Design review of a nanobody against a Pseudomonas cupin domain-containing protein

The starting design was a 125-residue nanobody that sat on its target, a cupin domain-containing protein from Pseudomonas, through CDR2 and CDR3. Structures and outcomes alike were computed, so every statement about binding is a prediction from a modelled interface.

Target sequence: MSIGQVESLDIVHVADHGIPNEEHIAIFVEQNCNLADFLLIIGLTGLEGQTTPVKDHMLWFGYEHVNEGDWIIVYTAAGSTRIQPAPDELKAPPGARVISIHWGKDHTIFQNRSLAPMIVEIGAIGLSAPPEPKFQGVSQKEKQPRLF

Starting nanobody: QVQLQESGGGTVQPGGSLKLSCSAAPEISFRIASMGWFRQAPGQEREFVAGIRMIKGRTYYADSVKGRFTISRDNAMNAVYLQMNSVKAEDTAVYYCAAVSPYVVVKYPEGYDYWGQGTQVTVSS

Co-folded model of the target and the binder:
């Protein structure tokens, strides 16, 4: 199975890169979808054009149904989610919205021109239970060695 | 002057084929993000036929033409083509090319900034 292209959301550009509180990622909604099915991450582009995810930079959008013609504006800084009607200048169909979301970072990211946002569509999730409390009644002598 | 130039219209028999072309004038020097074809028959509303995102190449079709029409692009020429196969009498209309710089909903005609003059396609036996 090959990894397909994300079709429902399109990253159009990064704007105001490196400008505090203004830096944002503009995402256009191409098809109706729920944002809960997606993650936004940051990739580092190497000299050969390869892109590798950067650790500790992940945003889950939360639950929000979005429609074709909506815009999602992701500010890298902290702030509150806002949903507003699309302004007339966007020439959107009736009912289209601009959804502003805040990643909550304490500094700007994209002044580094090797970094780019990436959208990942979730195909499957594996879960495990949280670990048991560490309080145990057994001795260290009986503890099994961990393989990892 | 003329910002989009259509060509290729004419008369074709049912089941036949026709290729429409549309090129953007050099004066539109900024990058066009989307181009599309719309059509209008007498007494009807203008309807979406096909569209394409110029950079990424993603295509869009009205249900009535899926499998029969193919849109393609030539980014070097800022041009798009509409290959019309297996044409039907209901395809008779004036076909308009449209283009826009920013992202809009491809099927939404009110989002487009540039329009051609139109080219007549007539399907007759």
């Amino acid at each position: 199975m090959s990894i397909g292209q994300v079709e429902s959301l399109d990253i159009v550009h990064v704007a105001d890169h490196g400008i505090p509180n203004e830096e944002h990622i503009a995402i256009f909604v191409e098809q109706n979808c729920n944002l809960a099915d997606f993650l936004l991450i940051i990739g580092l582009t190497g000299l050969e054009g390869q892109t590798t995810p950067v650790k500790d930079h992940m945003l889950w959008f939360g639950y929000e149904h979005v429609n074709e013609g909506d815009w999602i504006i992701v500010y890298t800084a902290a702030g509150s989610t806002r949903i507003q009607p699309a302004p007339d200048e966007l020439k959107a169909p009736p009912g289209a919205r601009v959804i502003s979301i805040h990643w909550g970072k304490d500094h700007t990211i994209f002044q580094n021109r090797s970094l780019a946002p990436m959208i990942v569509e979730i195909g499957a999730i594996g879960l495990s239970a949280p670990p048991e409390p560490k309080f145990q009644g057994v001795s260290q002598k009986e503890k099994q060695p961990r393989l990892f | 002057q003329v910002q989009l130039q259509e060509s290729g219209g004419g008369t074709v028999q049912p089941g036949g084929s026709l290729k429409l072309s549309c090129s953007a004038a050099p004066e539109i020097s900024f990058r066009i993000a989307s181009m599309g074809w719309f059509r209008q028959a007498p007494g009807q509303e203008r309807e979406f036929v096909a569209g394409i995102r110029m950079i990424k190449g993603r295509t869009y079709y009205a249900d009535s033409v899926k499998g029969r029409f193919t849109i393609s692009r030539d980014n070097a020429m800022n041009a798009v083509y509409l290959q019309m196969n297996s044409v039907k009498a209901e395809d008779t209309a004036v076909y308009y090319c449209a283009a826009v710089s920013p992202y809009v909903v491809v099927k939404y005609p009110e989002g487009y900034d540039y329009w051609g003059q139109g080219t007549q396609v007539t399907v007759s036996s």

Numbering runs sequentially along each chain, without an antibody scheme. In CDR2, R53 and K56 formed salt bridges with target E30 and D10 respectively, Y60 hydrogen-bonded to E30, and R58 to the backbone of target E7. In CDR3, Y103 hydrogen-bonded to D10 and lay against target strand residues D10, V12, F28 and W71. V105 rested on target E68 and P93, Y108 covered the target loop at A92, P93 and P94, and D113 paired with target K91.

The first variant, S101V with P102G, came out ahead in the prediction and became the baseline. Neither CDR3 position held a lasting target contact before or after. Replacing rigid proline with glycine may have let the loop settle differently, but the contacts did not explain the gain.

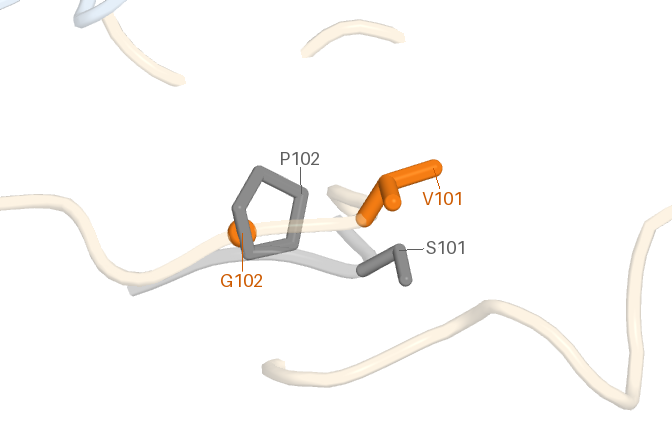
Binder edits P102G and S101V, with old side chains gray and new ones orange; target residues, blue in close-ups, are too distant to appear. Each close-up shows one of several predicted models, with close polar atoms joined by dashes; the discussion ignores those that don't recur across predictions.

R53D with Y112W produced a large predicted loss. The variant could not be placed reliably on the target. R53 had paired with target E30, and an aspartate would probably repel that acid. Y112 had only grazed target K91, though the bulkier tryptophan may also have contributed.

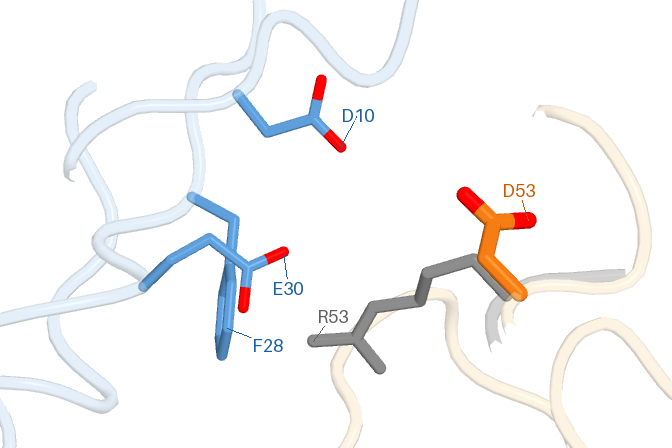
R53D near target D10, F28 and E30, with the variant laid onto the earlier design's pose.

Y103E, V104M and Y108L together fell far behind in the prediction. No dependable binding mode emerged. The edits removed the aromatic rings from both the target's V12, F28 and W71 patch and its proline-rich loop. Glutamate would plausibly suit that nonpolar patch poorly, especially beside acidic D10. V104 had only brushed target F28 and L90.

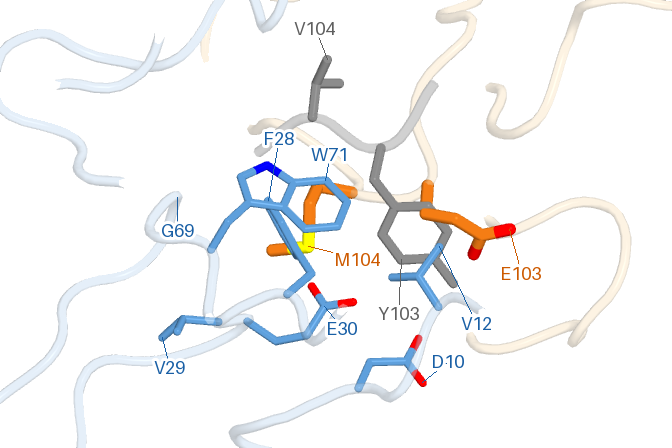
Y103E and V104M laid onto the earlier design's pose, with target D10, V12, F28, E30 and W71 among the residues drawn.

The variant with R53K, R58V and Y60F underperformed badly in silico, and its placement was uncertain. Lysine kept the charge that had faced target E30, but valine could not replace the hydrogen bond from R58 to the E7 backbone, and phenylalanine lacked the hydroxyl that had bonded to E30. Keeping that charge alone was apparently insufficient.

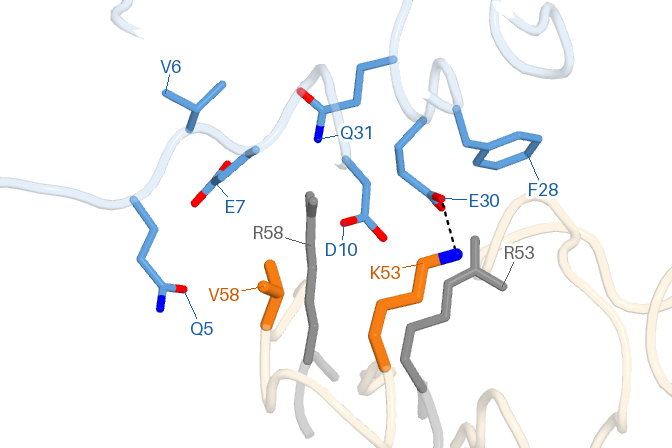
R58V and R53K, with target E7, D10, F28 and E30 among the residues drawn.

Y103M, V104Y and E110D were predicted to bind much more weakly. M103 still lay against target V12, F28 and W71 but lost the hydrogen bond and packing with D10. Y104 reached target K91 and A92 while binder Y108 lost A92, suggesting that the new ring crowded it. D110 gave up a faint contact with K91.

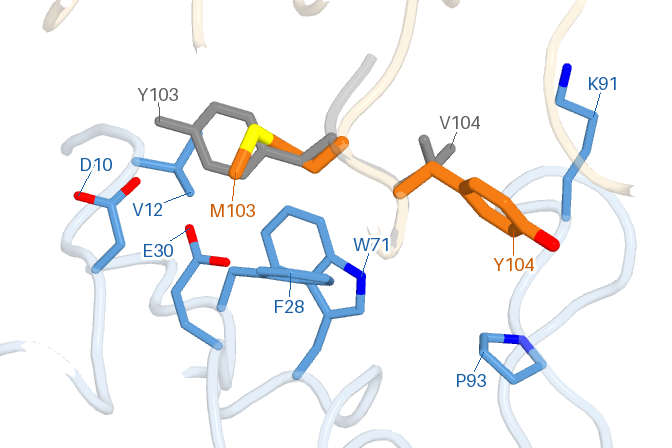
Y103M and V104Y, with target D10, V12, F28, W71 and K91 among the residues drawn.

S29A, V100A and V104I brought a predicted gain and were carried forward. Binder positions 29 and 100 stayed clear of the target. I104 brushed target F28 and L90, as valine had, and now K91 too. A slightly larger aliphatic side chain may have fitted this edge, but so light a contact could not establish which edit helped.

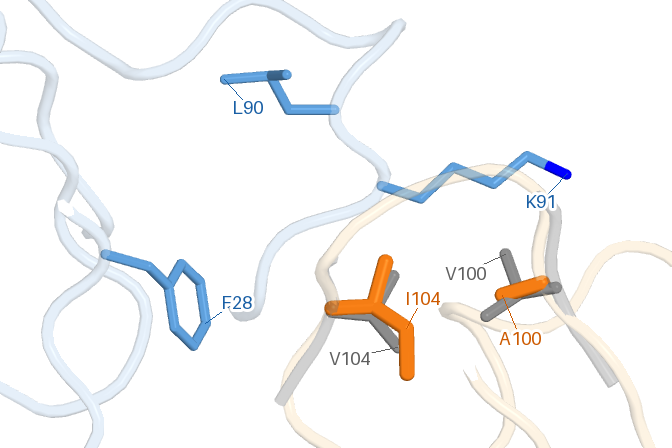
V104I and V100A with target F28, L90 and K91.

A33Y with G111A came out level in the prediction, and the baseline stayed. Position 33 in CDR1 made no persistent contact as either residue, and A111 skimmed target K91 just as glycine had.

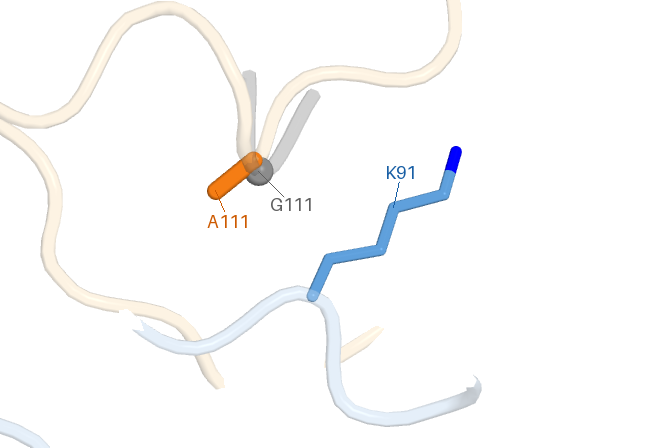
G111A beside target K91.

R58Q with G111S led to a steep predicted loss. In the baseline, R58 had lain against target E7 and E30, with both a backbone hydrogen bond and a salt bridge to E7. The shorter, neutral glutamine kept none of this, and binder Y60 also lost its packing on E30. S111 gained packing and a backbone hydrogen bond with target K91, which seemingly could not compensate.

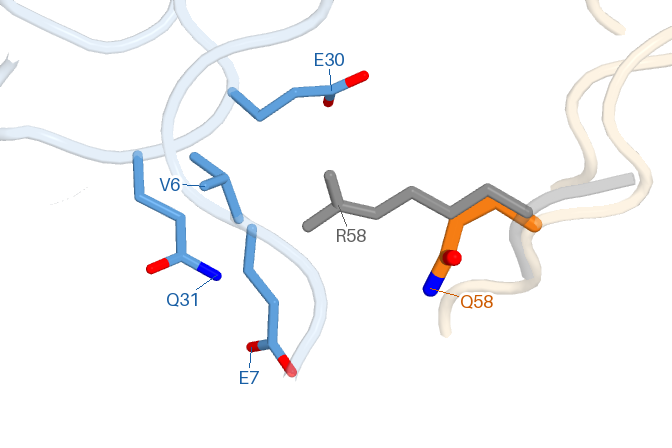
R58Q with target V6, E7, E30 and Q31.

K56Y with Y103W came out far behind in the prediction. K56 had formed a salt bridge with target D10 and a hydrogen bond to the I11 backbone, whereas Y56 merely grazed I11 and V12. W103 still covered target V12, F28 and W71 but left D10, so that acid lost both partners. Binder Y108 also shifted from target A92 and P94 toward E68, and R58 lost its packing on E30.

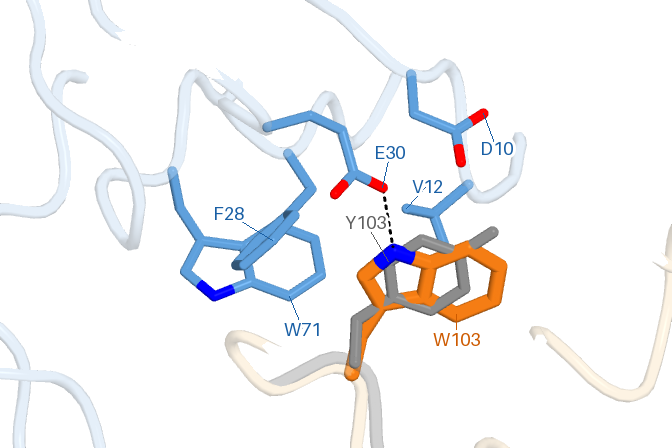
Y103W with target D10, V12, F28, E30 and W71.

V105A, Y108M and G111A underperformed by a wide margin in silico. A105 kept target P93 but no longer reached E68, and M108 kept A92 and P93 but missed P94. The baseline's salt bridge from binder K107 to E68 also disappeared. A111 still only skimmed target K91, so the reduced coverage at 105 and 108 was the likelier cause.

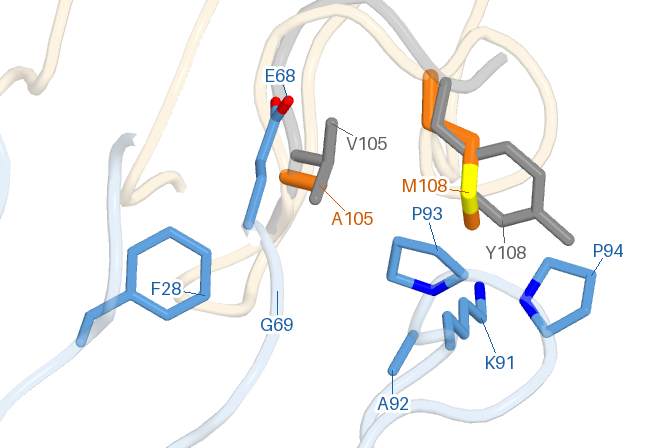
Y108M and V105A, with target E68, A92, P93 and P94 among the residues drawn.

Y103W with Y108F was predicted to bind about as tightly as the baseline, which was retained. F108 covered target A92, P93 and P94 as tyrosine had, suggesting that the ring mattered more than its hydroxyl. W103 kept the nonpolar patch and exchanged the hydrogen bond to target D10 for one to E30. Its tolerance here pointed toward K56Y, or the pairing, as the source of the earlier loss with tryptophan.

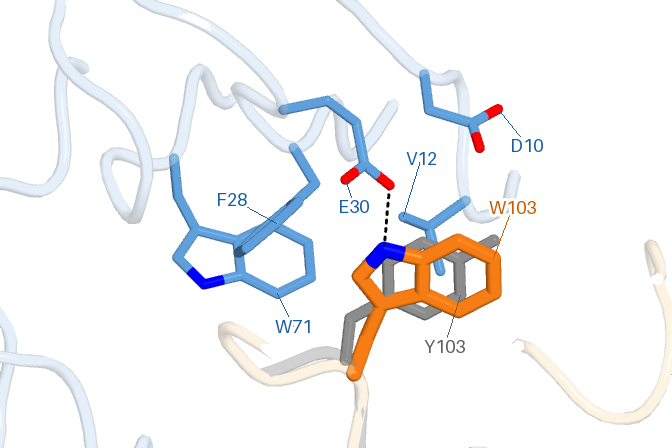
Y103W shown among target D10, V12, F28, E30 and W71.

K56N with E110W gave a predicted loss. N56 hydrogen-bonded to target D10 but gave up the salt bridge and the bond to the I11 backbone. W110 settled on target A92 and P93, while binder Y108 lost A92 and P94 and bonded to E68. R58 lost its packing on target E30 and bonded to the V6 backbone. Either the missing charge or the displaced tyrosine could have been responsible.

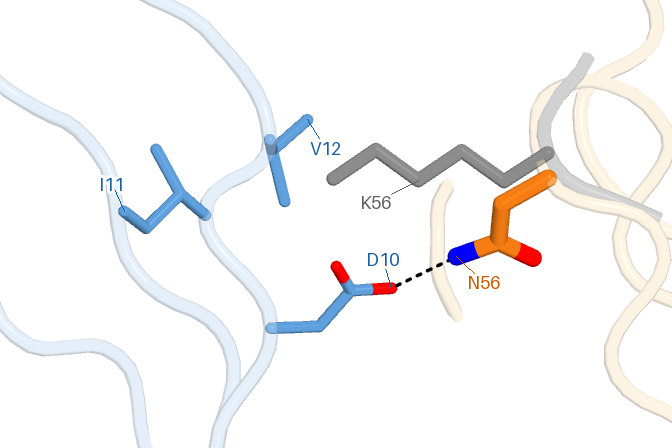
K56N with target D10, I11 and V12.

R58N, Y60T and D113E were predicted to bind far more weakly, with no trustworthy pose. The shorter residues at 58 and 60 probably could not reach target E7 and E30 as before. E113 kept the charge that had paired with target K91, and its separate effect was unknown.

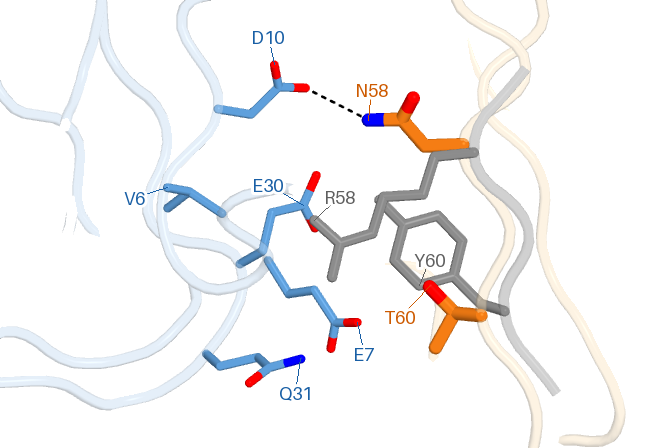
R58N and Y60T with target V6, E7, D10, E30 and Q31.

F30S, A33S and S34N outperformed the baseline in silico and replaced it. None of these binder CDR1 positions held the target steadily before or after. The more polar loop may have supported the binding loops differently, but the contacts offered no explanation.

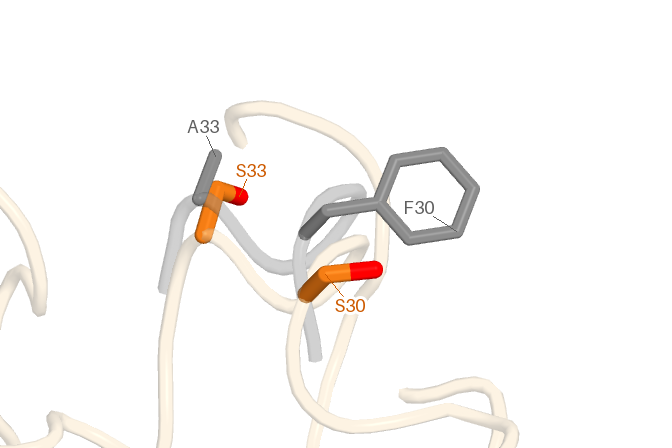
Binder edits F30S and A33S, with no target residue near enough to draw.

R53Q, Y60L and Y112F suffered a large predicted loss, and the model found no convincing placement. Glutamine removed the charge facing target E30, and leucine removed the hydroxyl bonded to it, probably leaving that acid poorly partnered. Y112 had made only glancing contact with target K91.

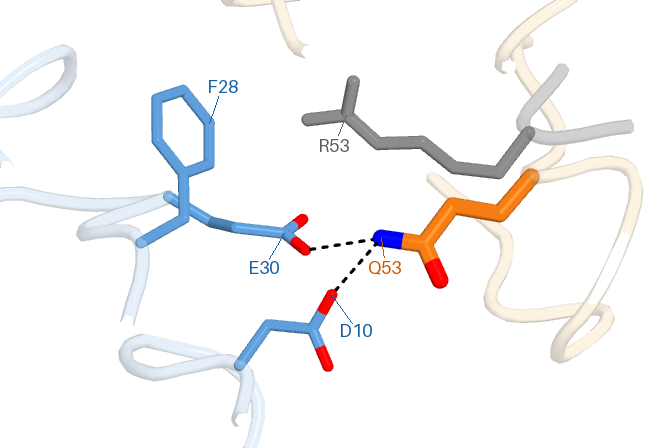
R53Q with target D10, F28 and E30.

The best design overall carried S29A, F30S, A33S, S34N, V100A, S101V, P102G and V104I. It came out far ahead of the start in the prediction, with a confidently modelled interface. All the original main contact residues were retained, and the interface also included the salt bridge from binder K107 to target E68.

Final nanobody: QVQLQESGGGTVQPGGSLKLSCSAAPEIASRISNMGWFRQAPGQEREFVAGIRMIKGRTYYADSVKGRFTISRDNAMNAVYLQMNSVKAEDTAVYYCAAAVGYIVVKYPEGYDYWGQGTQVTVSS

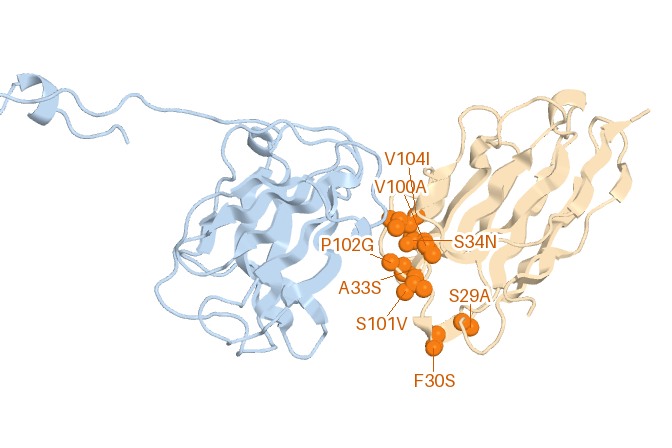
The final complex, with the target pale blue, the binder pale orange and side chains that differ from the start as orange spheres.

The predictions favored long, basic side chains in CDR2 facing the target's acids: R53 at E30, K56 at D10 and R58 at E7, with the Y60 hydroxyl also bonded to E30. In CDR3, they favored a large aromatic able to donate a hydrogen bond at 103, over target V12, F28 and W71, and an aromatic ring at 108, over A92 to P94. V105 against target E68 and P93, K107 opposite E68 and D113 opposite K91 completed the interface.

The predictions disfavored variants that shortened, neutralized or reversed the CDR2 charges, removed either CDR3 ring, or added bulk at 104 or 110 that appeared to crowd Y108. Gains came from CDR1 and from CDR3 positions with little or no target contact. Because edits always came in groups, these preferences remain inferences about the individual positions.